User: How does an antibody hold a surface where acidic side chains lie among aromatic and aliphatic ones? The target is the soluble interferon alpha/beta receptor OPG204, possibly just one domain of it.

Target sequence: MKLTISLTDNTEVPSPRIIQPIRSRIGAVLGKRLVIDCKADPGLPDDFTLVYWLVNGTFPEVAYTDGRVSETEESVSEDGRVIQRSLVFKSVTAEDFRSTFTCVINSPAGLDQRTVTLMANHKAIFPPLSPTPNTKPRREQ

Starting antibody Fv: VH: QVQLVQSGAEVKKPGSSVKVSCKASGYTFTKYSISWVRQAPGQGLEWIGGISPRYGITNYNAKFQGRVTITVDKSTTTAYMELSSLRSEDTAVYFCARIWKTKGNKQFDVWGQGTTVTVSS VL: DIQMTQSPSSLSASVGDRVTITCKASQSILIMLAWYQQKPGKAPKFLIYAASKLESGVPDRFSGSGSGTDFTLTISSLQPEDFATYFCQQTYSYPLTFGQGTKLEIK

The predicted pose of the binder on its target:
Amino acid sequence: MKLTISLTDNTEVPSPRIIQPIRSRIGAVLGKRLVIDCKADPGLPDDFTLVYWLVNGTFPEVAYTDGRVSETEESVSEDGRVIQRSLVFKSVTAEDFRSTFTCVINSPAGLDQRTVTLMANHKAIFPPLSPTPNTKPRREQ
Amino acid sequence: QVQLVQSGAEVKKPGSSVKVSCKASGYTFTKYSISWVRQAPGQGLEWIGGISPRYGITNYNAKFQGRVTITVDKSTTTAYMELSSLRSEDTAVYFCARIWKTKGNKQFDVWGQGTTVTVSS
Amino acid sequence: DIQMTQSPSSLSASVGDRVTITCKASQSILIMLAWYQQKPGKAPKFLIYAASKLESGVPDRFSGSGSGTDFTLTISSLQPEDFATYFCQQTYSYPLTFGQGTKLEIK
């Protein structure tokens, strides 16, 4: 990337990086709810940075028009050092085990991504319930 | 109404600098980044750079790095762009625009009226 | 940098015509594309985001489609106020880049 990011104190801007998911394979149980967290460090807290999920190379709302698989709204930690957006499955299907799920962070300092697949698990670990993700983008008008 | 209002037209000599202002109103200034985009006569649009008013972080197109400075004054909700070492090819209309960030997208939903900068001997 | 190439550079059409403008990215940008309308002496006006989603207040005769590298803006029945220059913009990565524009003129 040919962009230059300027800071008031000439500190080098760290590249963005995905913190979670850590593993490339996520345990899932057919028919059960699943949440996959994407947590990322943007390098600097700014509003130029995006975190989002792709499913087989496309957005979840394109791939799953019925909303069975969707994203939460982006949240940012109080210190701005962690951006989170989770992928939520209302229930896991057999086709999901043949899909790939990629979290992307895209910032002026660079791009990072992490791809995971699902594996069958007899004893699933269920993360806390996430808010319903199906809201229109908001802005002040 | 959400609005970006820019300073008036400028005529400059080569080698000088220009500073254009962009007054924002009708929204929470610190919630949205502001960028500067220029359009040379009869040409397309070129992104110069932007600033996050919340954090003061700037992001410049490498083409302009070293010649451009983008700043904000939060107390007056005004952004500024200063371009130095002006050349005749810097003759253009300069727009400020608000970035509306959606997942996977960075688009300009509100634009200022433009400021014509003419660089000639 | 991601280069955006529009076709055609200009187009003559009559009120009531259906017109199609294309935009090609030098690499995949998924659906991360915006469209703008610009009239002479005015700032660009935001029309479409995410390749196909209309901004509030944009008439539904405007539509966008495409993904990957190939994108299309369609106006289904031209109105007199639609004669303008149209730009695409990739919203995928920095630096943000625009197509060179398509001028739509009255025939």

Model: It has to cover hydrophobic groups, such as target F48 and L50, without stranding nearby charges such as target D47 away from water or a polar partner. Numbering runs sequentially along each chain, not by an antibody scheme. All structures and outcomes here are computed predictions, not measurements.

User: What happens with heavy-chain I57V and K101I together?

Model: The prediction is essentially unchanged, so the starting design remains the current lead. In CDR-H2, valine keeps the contacts with target L44 and D46 and adds I5. In CDR-H3, isoleucine still rests on target L50 but loses lysine's hydrogen bonds to the backbone of D47 and T49. A new bond from light-chain Y94 to the target F48 backbone may help offset that.

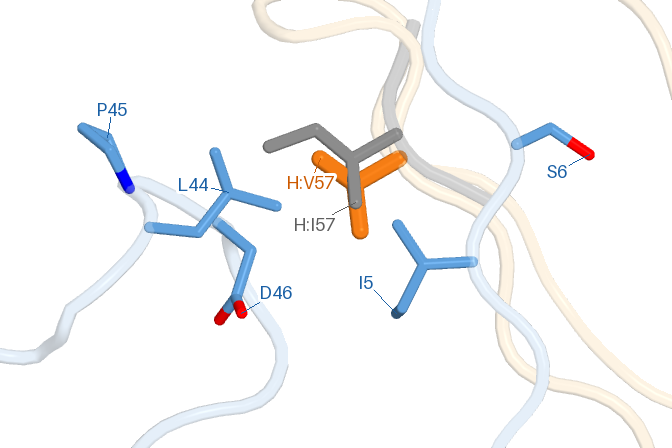
Heavy-chain I57V near target I5, L44 and D46, with the old side chain gray, the new one orange and target residues blue. These views use one predicted model apiece and draw its polar contacts as dashes; the description keeps to bonds found in a majority of the models.

User: And heavy-chain T102Y?

Model: This variant comes out behind in the prediction. The CDR-H3 threonine lies against target P137, whereas the tyrosine variant cannot be placed reliably. The ring may be too bulky, but there are no new contacts to confirm it.

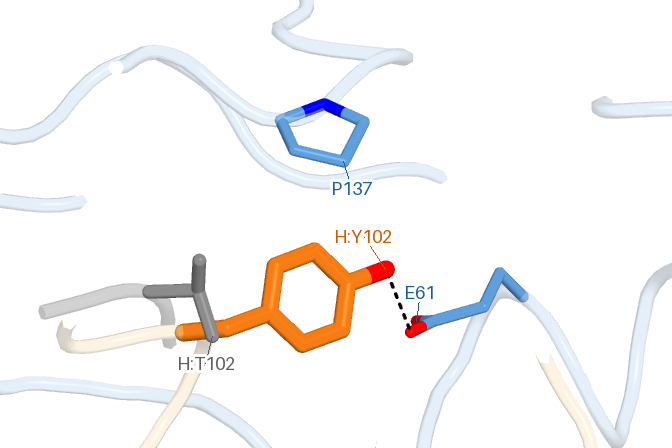
Heavy-chain T102Y with target E61 and P137.

User: What about heavy-chain W100F with K101R?

Model: The modelled interface deteriorates, and the binding position becomes uncertain. Tryptophan originally meets target P137 and R139, while lysine bonds to the target backbone. Both mutations preserve chemical class, so exact shape may matter in CDR-H3, though either could be responsible.

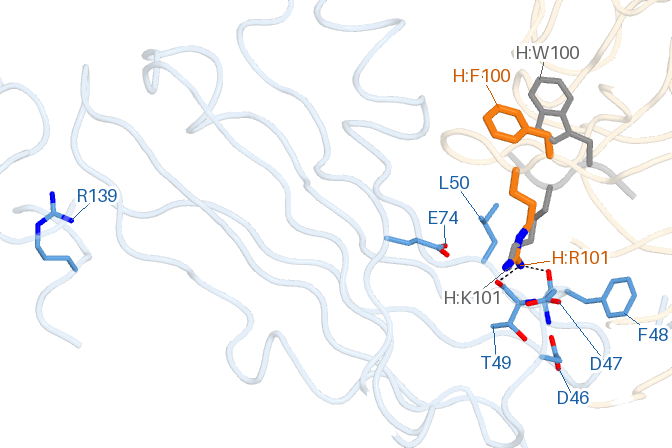
Heavy-chain W100F and K101R with target D47, T49, L50 and R139.

User: How does heavy-chain S52Y fare with light-chain E55A?

Model: It is a predicted loss, with no dependable structure. Heavy-chain S52, in CDR-H2, hydrogen-bonds to target D47 and touches F48, where tyrosine may not fit. Alanine also removes the CDR-L2 charge that pairs with target R139. The two effects cannot be separated.

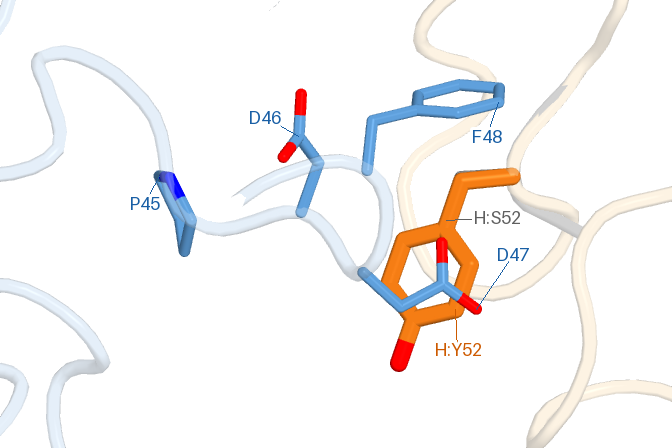
Heavy-chain S52Y laid onto the earlier design's pose, beside target D47 and F48.

User: Suppose heavy-chain S52E comes with heavy-chain W100Q?

Model: That is expected to be a weaker binder, and its placement is unresolved. Glutamate puts a longer, negative side chain near target D47, while glutamine removes the aromatic surface facing target P137 and R139. Either is a plausible cost.

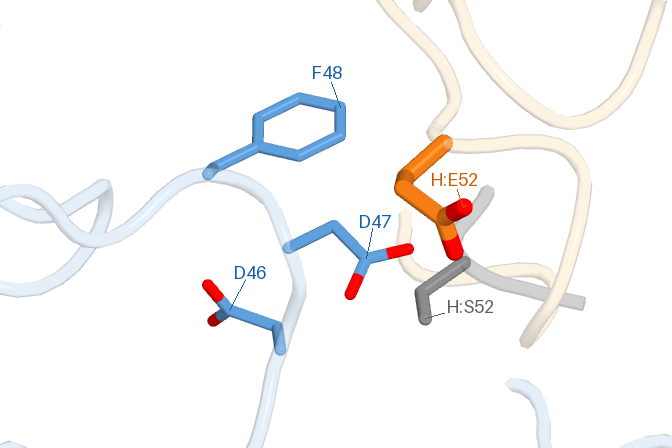
Heavy-chain S52E beside target D46, D47 and F48.

User: What does heavy-chain S52R do alone?

Model: It falls behind the current lead in the prediction. Arginine could in principle pair with target D47, yet no trustworthy arrangement emerges. Serine's short hydrogen bond probably occupies a space too tight for it.

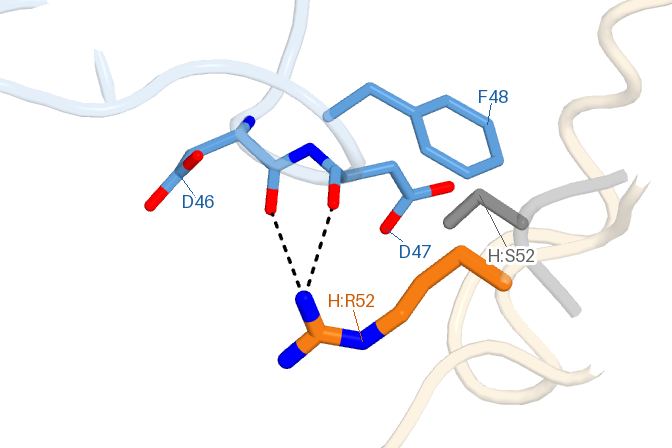
Heavy-chain S52R with target D46, D47 and F48.

User: And heavy-chain S52K?

Model: Again a predicted loss, without a reliable pose. Lysine also replaces the small hydroxyl facing target D47 with a long cation. Aromatic, acidic and basic replacements all appear in losing variants, which suggests size as the shared problem, although only the basic ones appear alone.

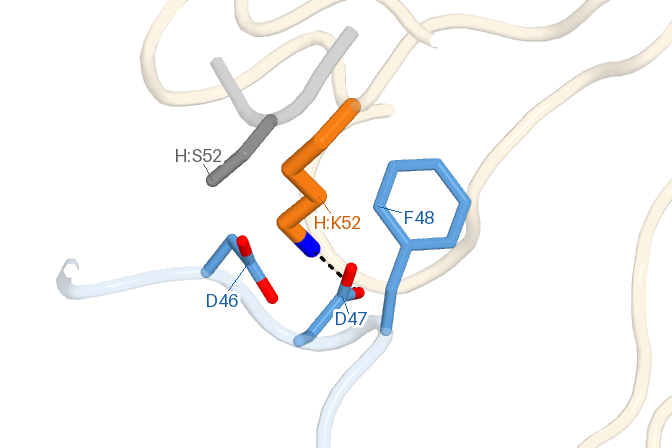
Heavy-chain S52K near target D46, D47 and F48.

User: What follows from heavy-chain K101Y plus light-chain Y94R?

Model: The modelled interface deteriorates, leaving the new contacts unknown. The heavy-chain mutation removes the amine from a residue that bonds to the target backbone. The light-chain mutation takes away a CDR-L3 ring lying against target F48, S107 and P108. Neither can be blamed alone.

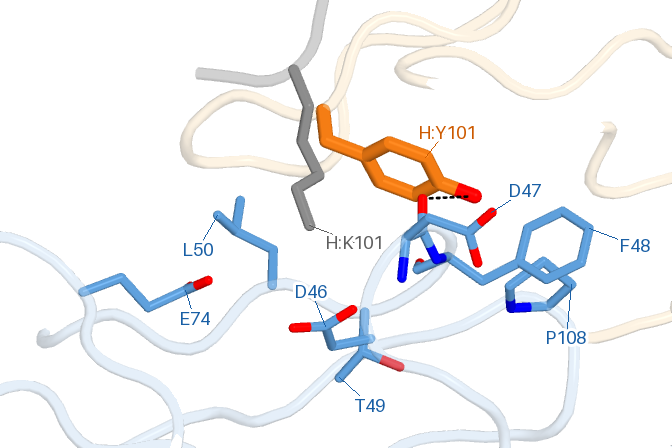
Heavy-chain K101Y with target D47, T49, L50 and E74.

User: How about heavy-chain G104F?

Model: This is a large predicted gain, and the variant becomes the current lead. The CDR-H3 glycine only grazes target L50, Y52 and F59. Phenylalanine settles against target F59 and E61, probably filling underused space with an aromatic contact. Light-chain L30 now reaches target F59 too, and light-chain Y94 bonds to the target F48 backbone, although heavy-chain K101 lets go of target D47.

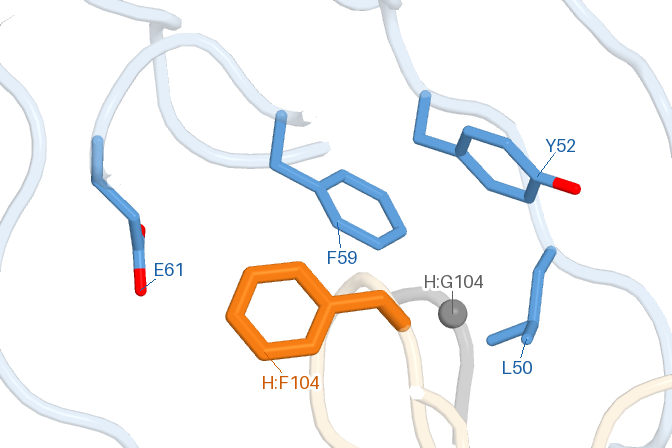
Heavy-chain G104F among target L50, Y52, F59 and E61.

User: On that background, what do light-chain L30V and E55Q do?

Model: The variant is expected to be a weaker binder. In CDR-L1, the shorter valine retains target F59 but loses L54. Neutral glutamine gives up the salt bridge to target R139 and finds no lasting partner. The pose also shifts, so the cause cannot be assigned to one contact.

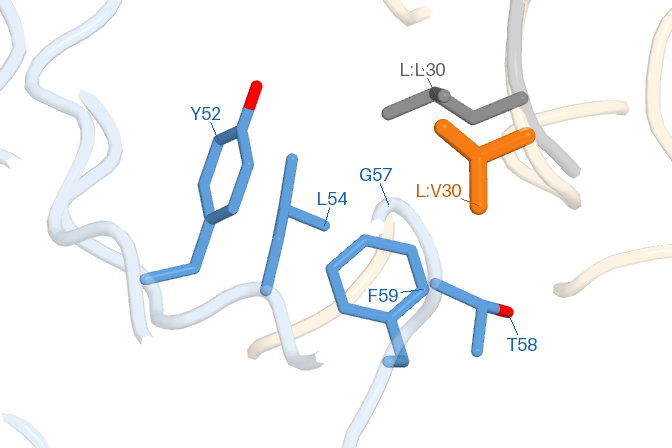
Light-chain L30V with target Y52, L54 and F59.

User: And heavy-chain T28N with Y32S?

Model: The prediction stays about level, and neither mutation is kept. Both CDR-H1 positions lose hydrogen bonds to target E140, and the ring against target R139 and E140 disappears. In a shifted pose, asparagine has no steady partner and serine merely brushes target D47. These contacts with the target's C-terminal end therefore seem dispensable.

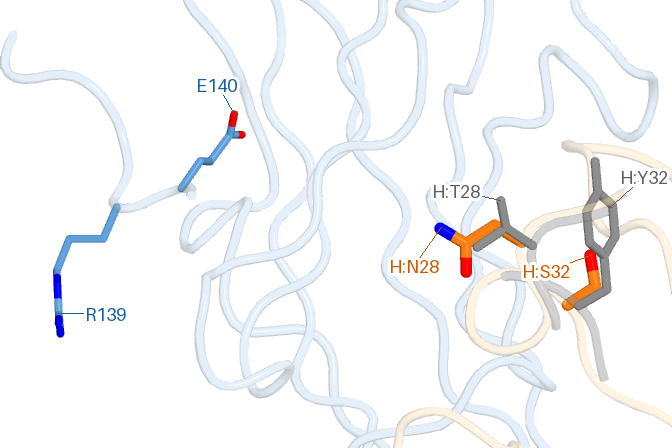
Heavy-chain T28N and Y32S with target R139 and E140.

User: What about heavy-chain Y32F with I57T?

Model: The modelled interface improves, and both mutations join heavy-chain G104F in the current lead. Threonine keeps isoleucine's contact with target D46 and adds a hydrogen bond to the P45 backbone. Phenylalanine gives up tyrosine's contacts with target R139 and E140 and scarcely reaches D47. Light-chain Y94 loses its bond to target F48 and its contact with S107. The threonine hydroxyl is a plausible source of the gain, but no variant isolates it.

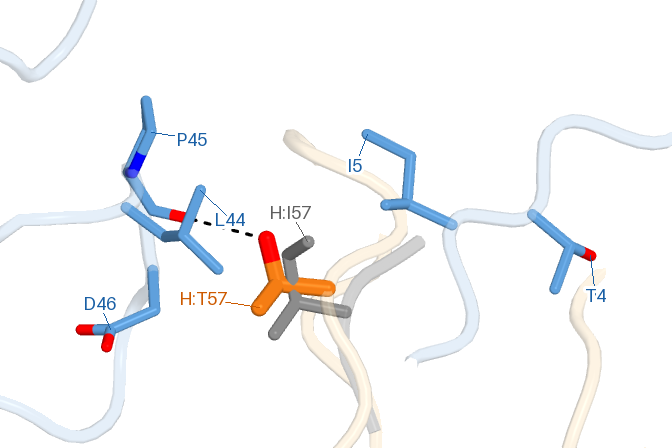
Heavy-chain I57T beside target L44, P45 and D46.

User: How do heavy-chain N105G and K106R fare?

Model: They come out ahead in the prediction and are both carried forward. Heavy-chain position 105 only skims target L50 before and after. Arginine keeps lysine's packing against that leucine and adds hydrogen bonds to the backbone of target F48 and to both backbone and side chain of target N106. Heavy-chain K101 also gains contact with target F48, and light-chain M32 with target Y52. Arginine's multiple donors may explain the result, though glycine could help the loop position them.

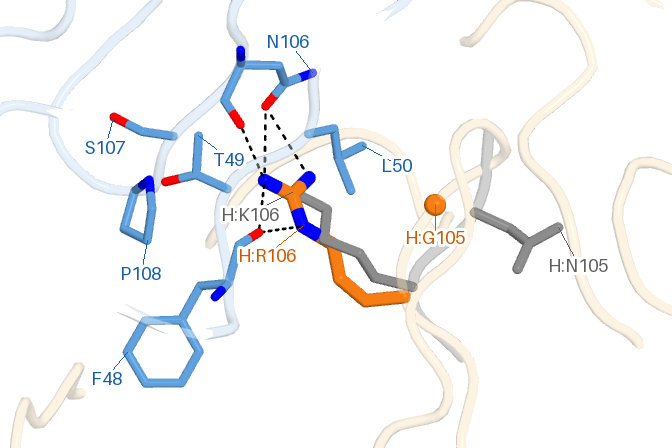
Heavy-chain N105G and K106R with target F48, L50 and N106.

User: What does heavy-chain S33T do?

Model: It is roughly a tie in the prediction, so serine stays. Threonine preserves this CDR-H1 contact with target F48 and adds D47, which also forms a salt bridge with heavy-chain R54. The contacts do not explain why these additions bring no gain.

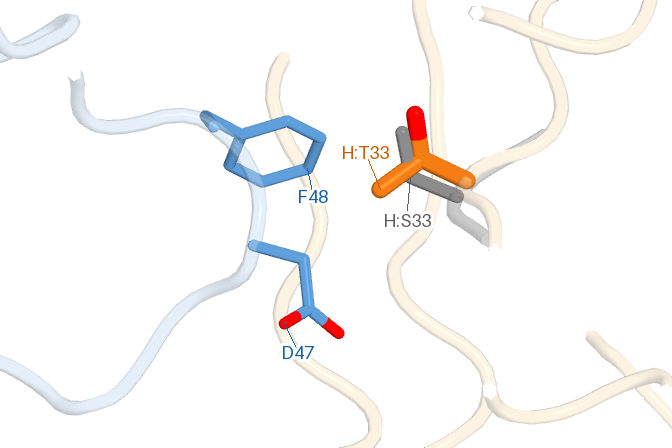
Heavy-chain S33T beside target D47 and F48.

User: And heavy-chain S33R?

Model: The result is a predicted loss. Arginine keeps target F48 and adds a salt bridge and backbone hydrogen bond with D47, but the pose moves. Heavy-chain S52 loses its packing against target D47, heavy-chain Y55 leaves target G80, and heavy-chain T57 loses its bond to target P45. Accommodating the long side chain apparently costs CDR-H2 more than the charge pair returns.

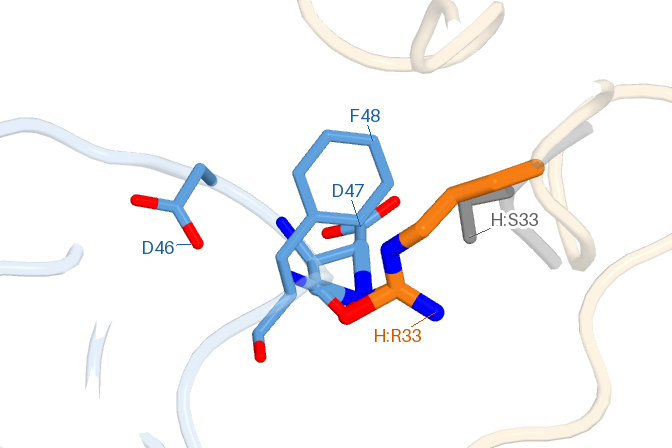
Heavy-chain S33R with target D46, D47 and F48.

User: Which design is best overall?

Model: The one carrying heavy-chain Y32F, I57T, G104F, N105G and K106R. It comes out far ahead of the start in the prediction, with a confidently modelled interface.

Its sequence: VH: QVQLVQSGAEVKKPGSSVKVSCKASGYTFTKFSISWVRQAPGQGLEWIGGISPRYGTTNYNAKFQGRVTITVDKSTTTAYMELSSLRSEDTAVYFCARIWKTKFGRQFDVWGQGTTVTVSS VL: DIQMTQSPSSLSASVGDRVTITCKASQSILIMLAWYQQKPGKAPKFLIYAASKLESGVPDRFSGSGSGTDFTLTISSLQPEDFATYFCQQTYSYPLTFGQGTKLEIK

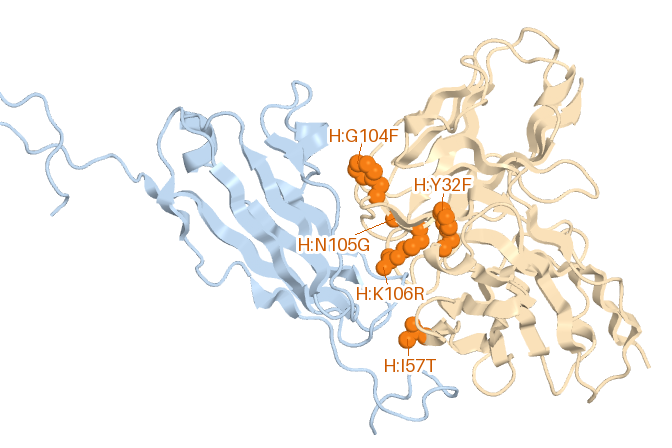
The whole final complex, with the target pale blue, the binder pale orange and side chains that differ from the start as orange spheres.

User: So what does this target want from a binder?

Model: Most clearly, the predictions favor an aromatic ring at heavy-chain 104 against target F59, with hydrophobic light-chain L30, I31 and M32 around the same patch. They also favor hydrogen-bond donors aimed at the target backbone, heavy-chain T57 and R106, though each arrives with a partner mutation. In the best model, heavy-chain N59 and light-chain Y94 cover target F48 and P108, and heavy-chain Y55 lies along target P45 to D47. Heavy-chain K101 pairs with target E74, and heavy-chain K103 with target E61 and E71.

Beside target D47 and F48, the predictions favor small polar residues: serine at heavy-chain 52, and serine or threonine at heavy-chain 33. CDR-H1 contacts with the target's C-terminal end look optional. The predictions argue against tyrosine at heavy-chain 102, and against long side chains at heavy-chain 33 or 52, even when their charge complements the target.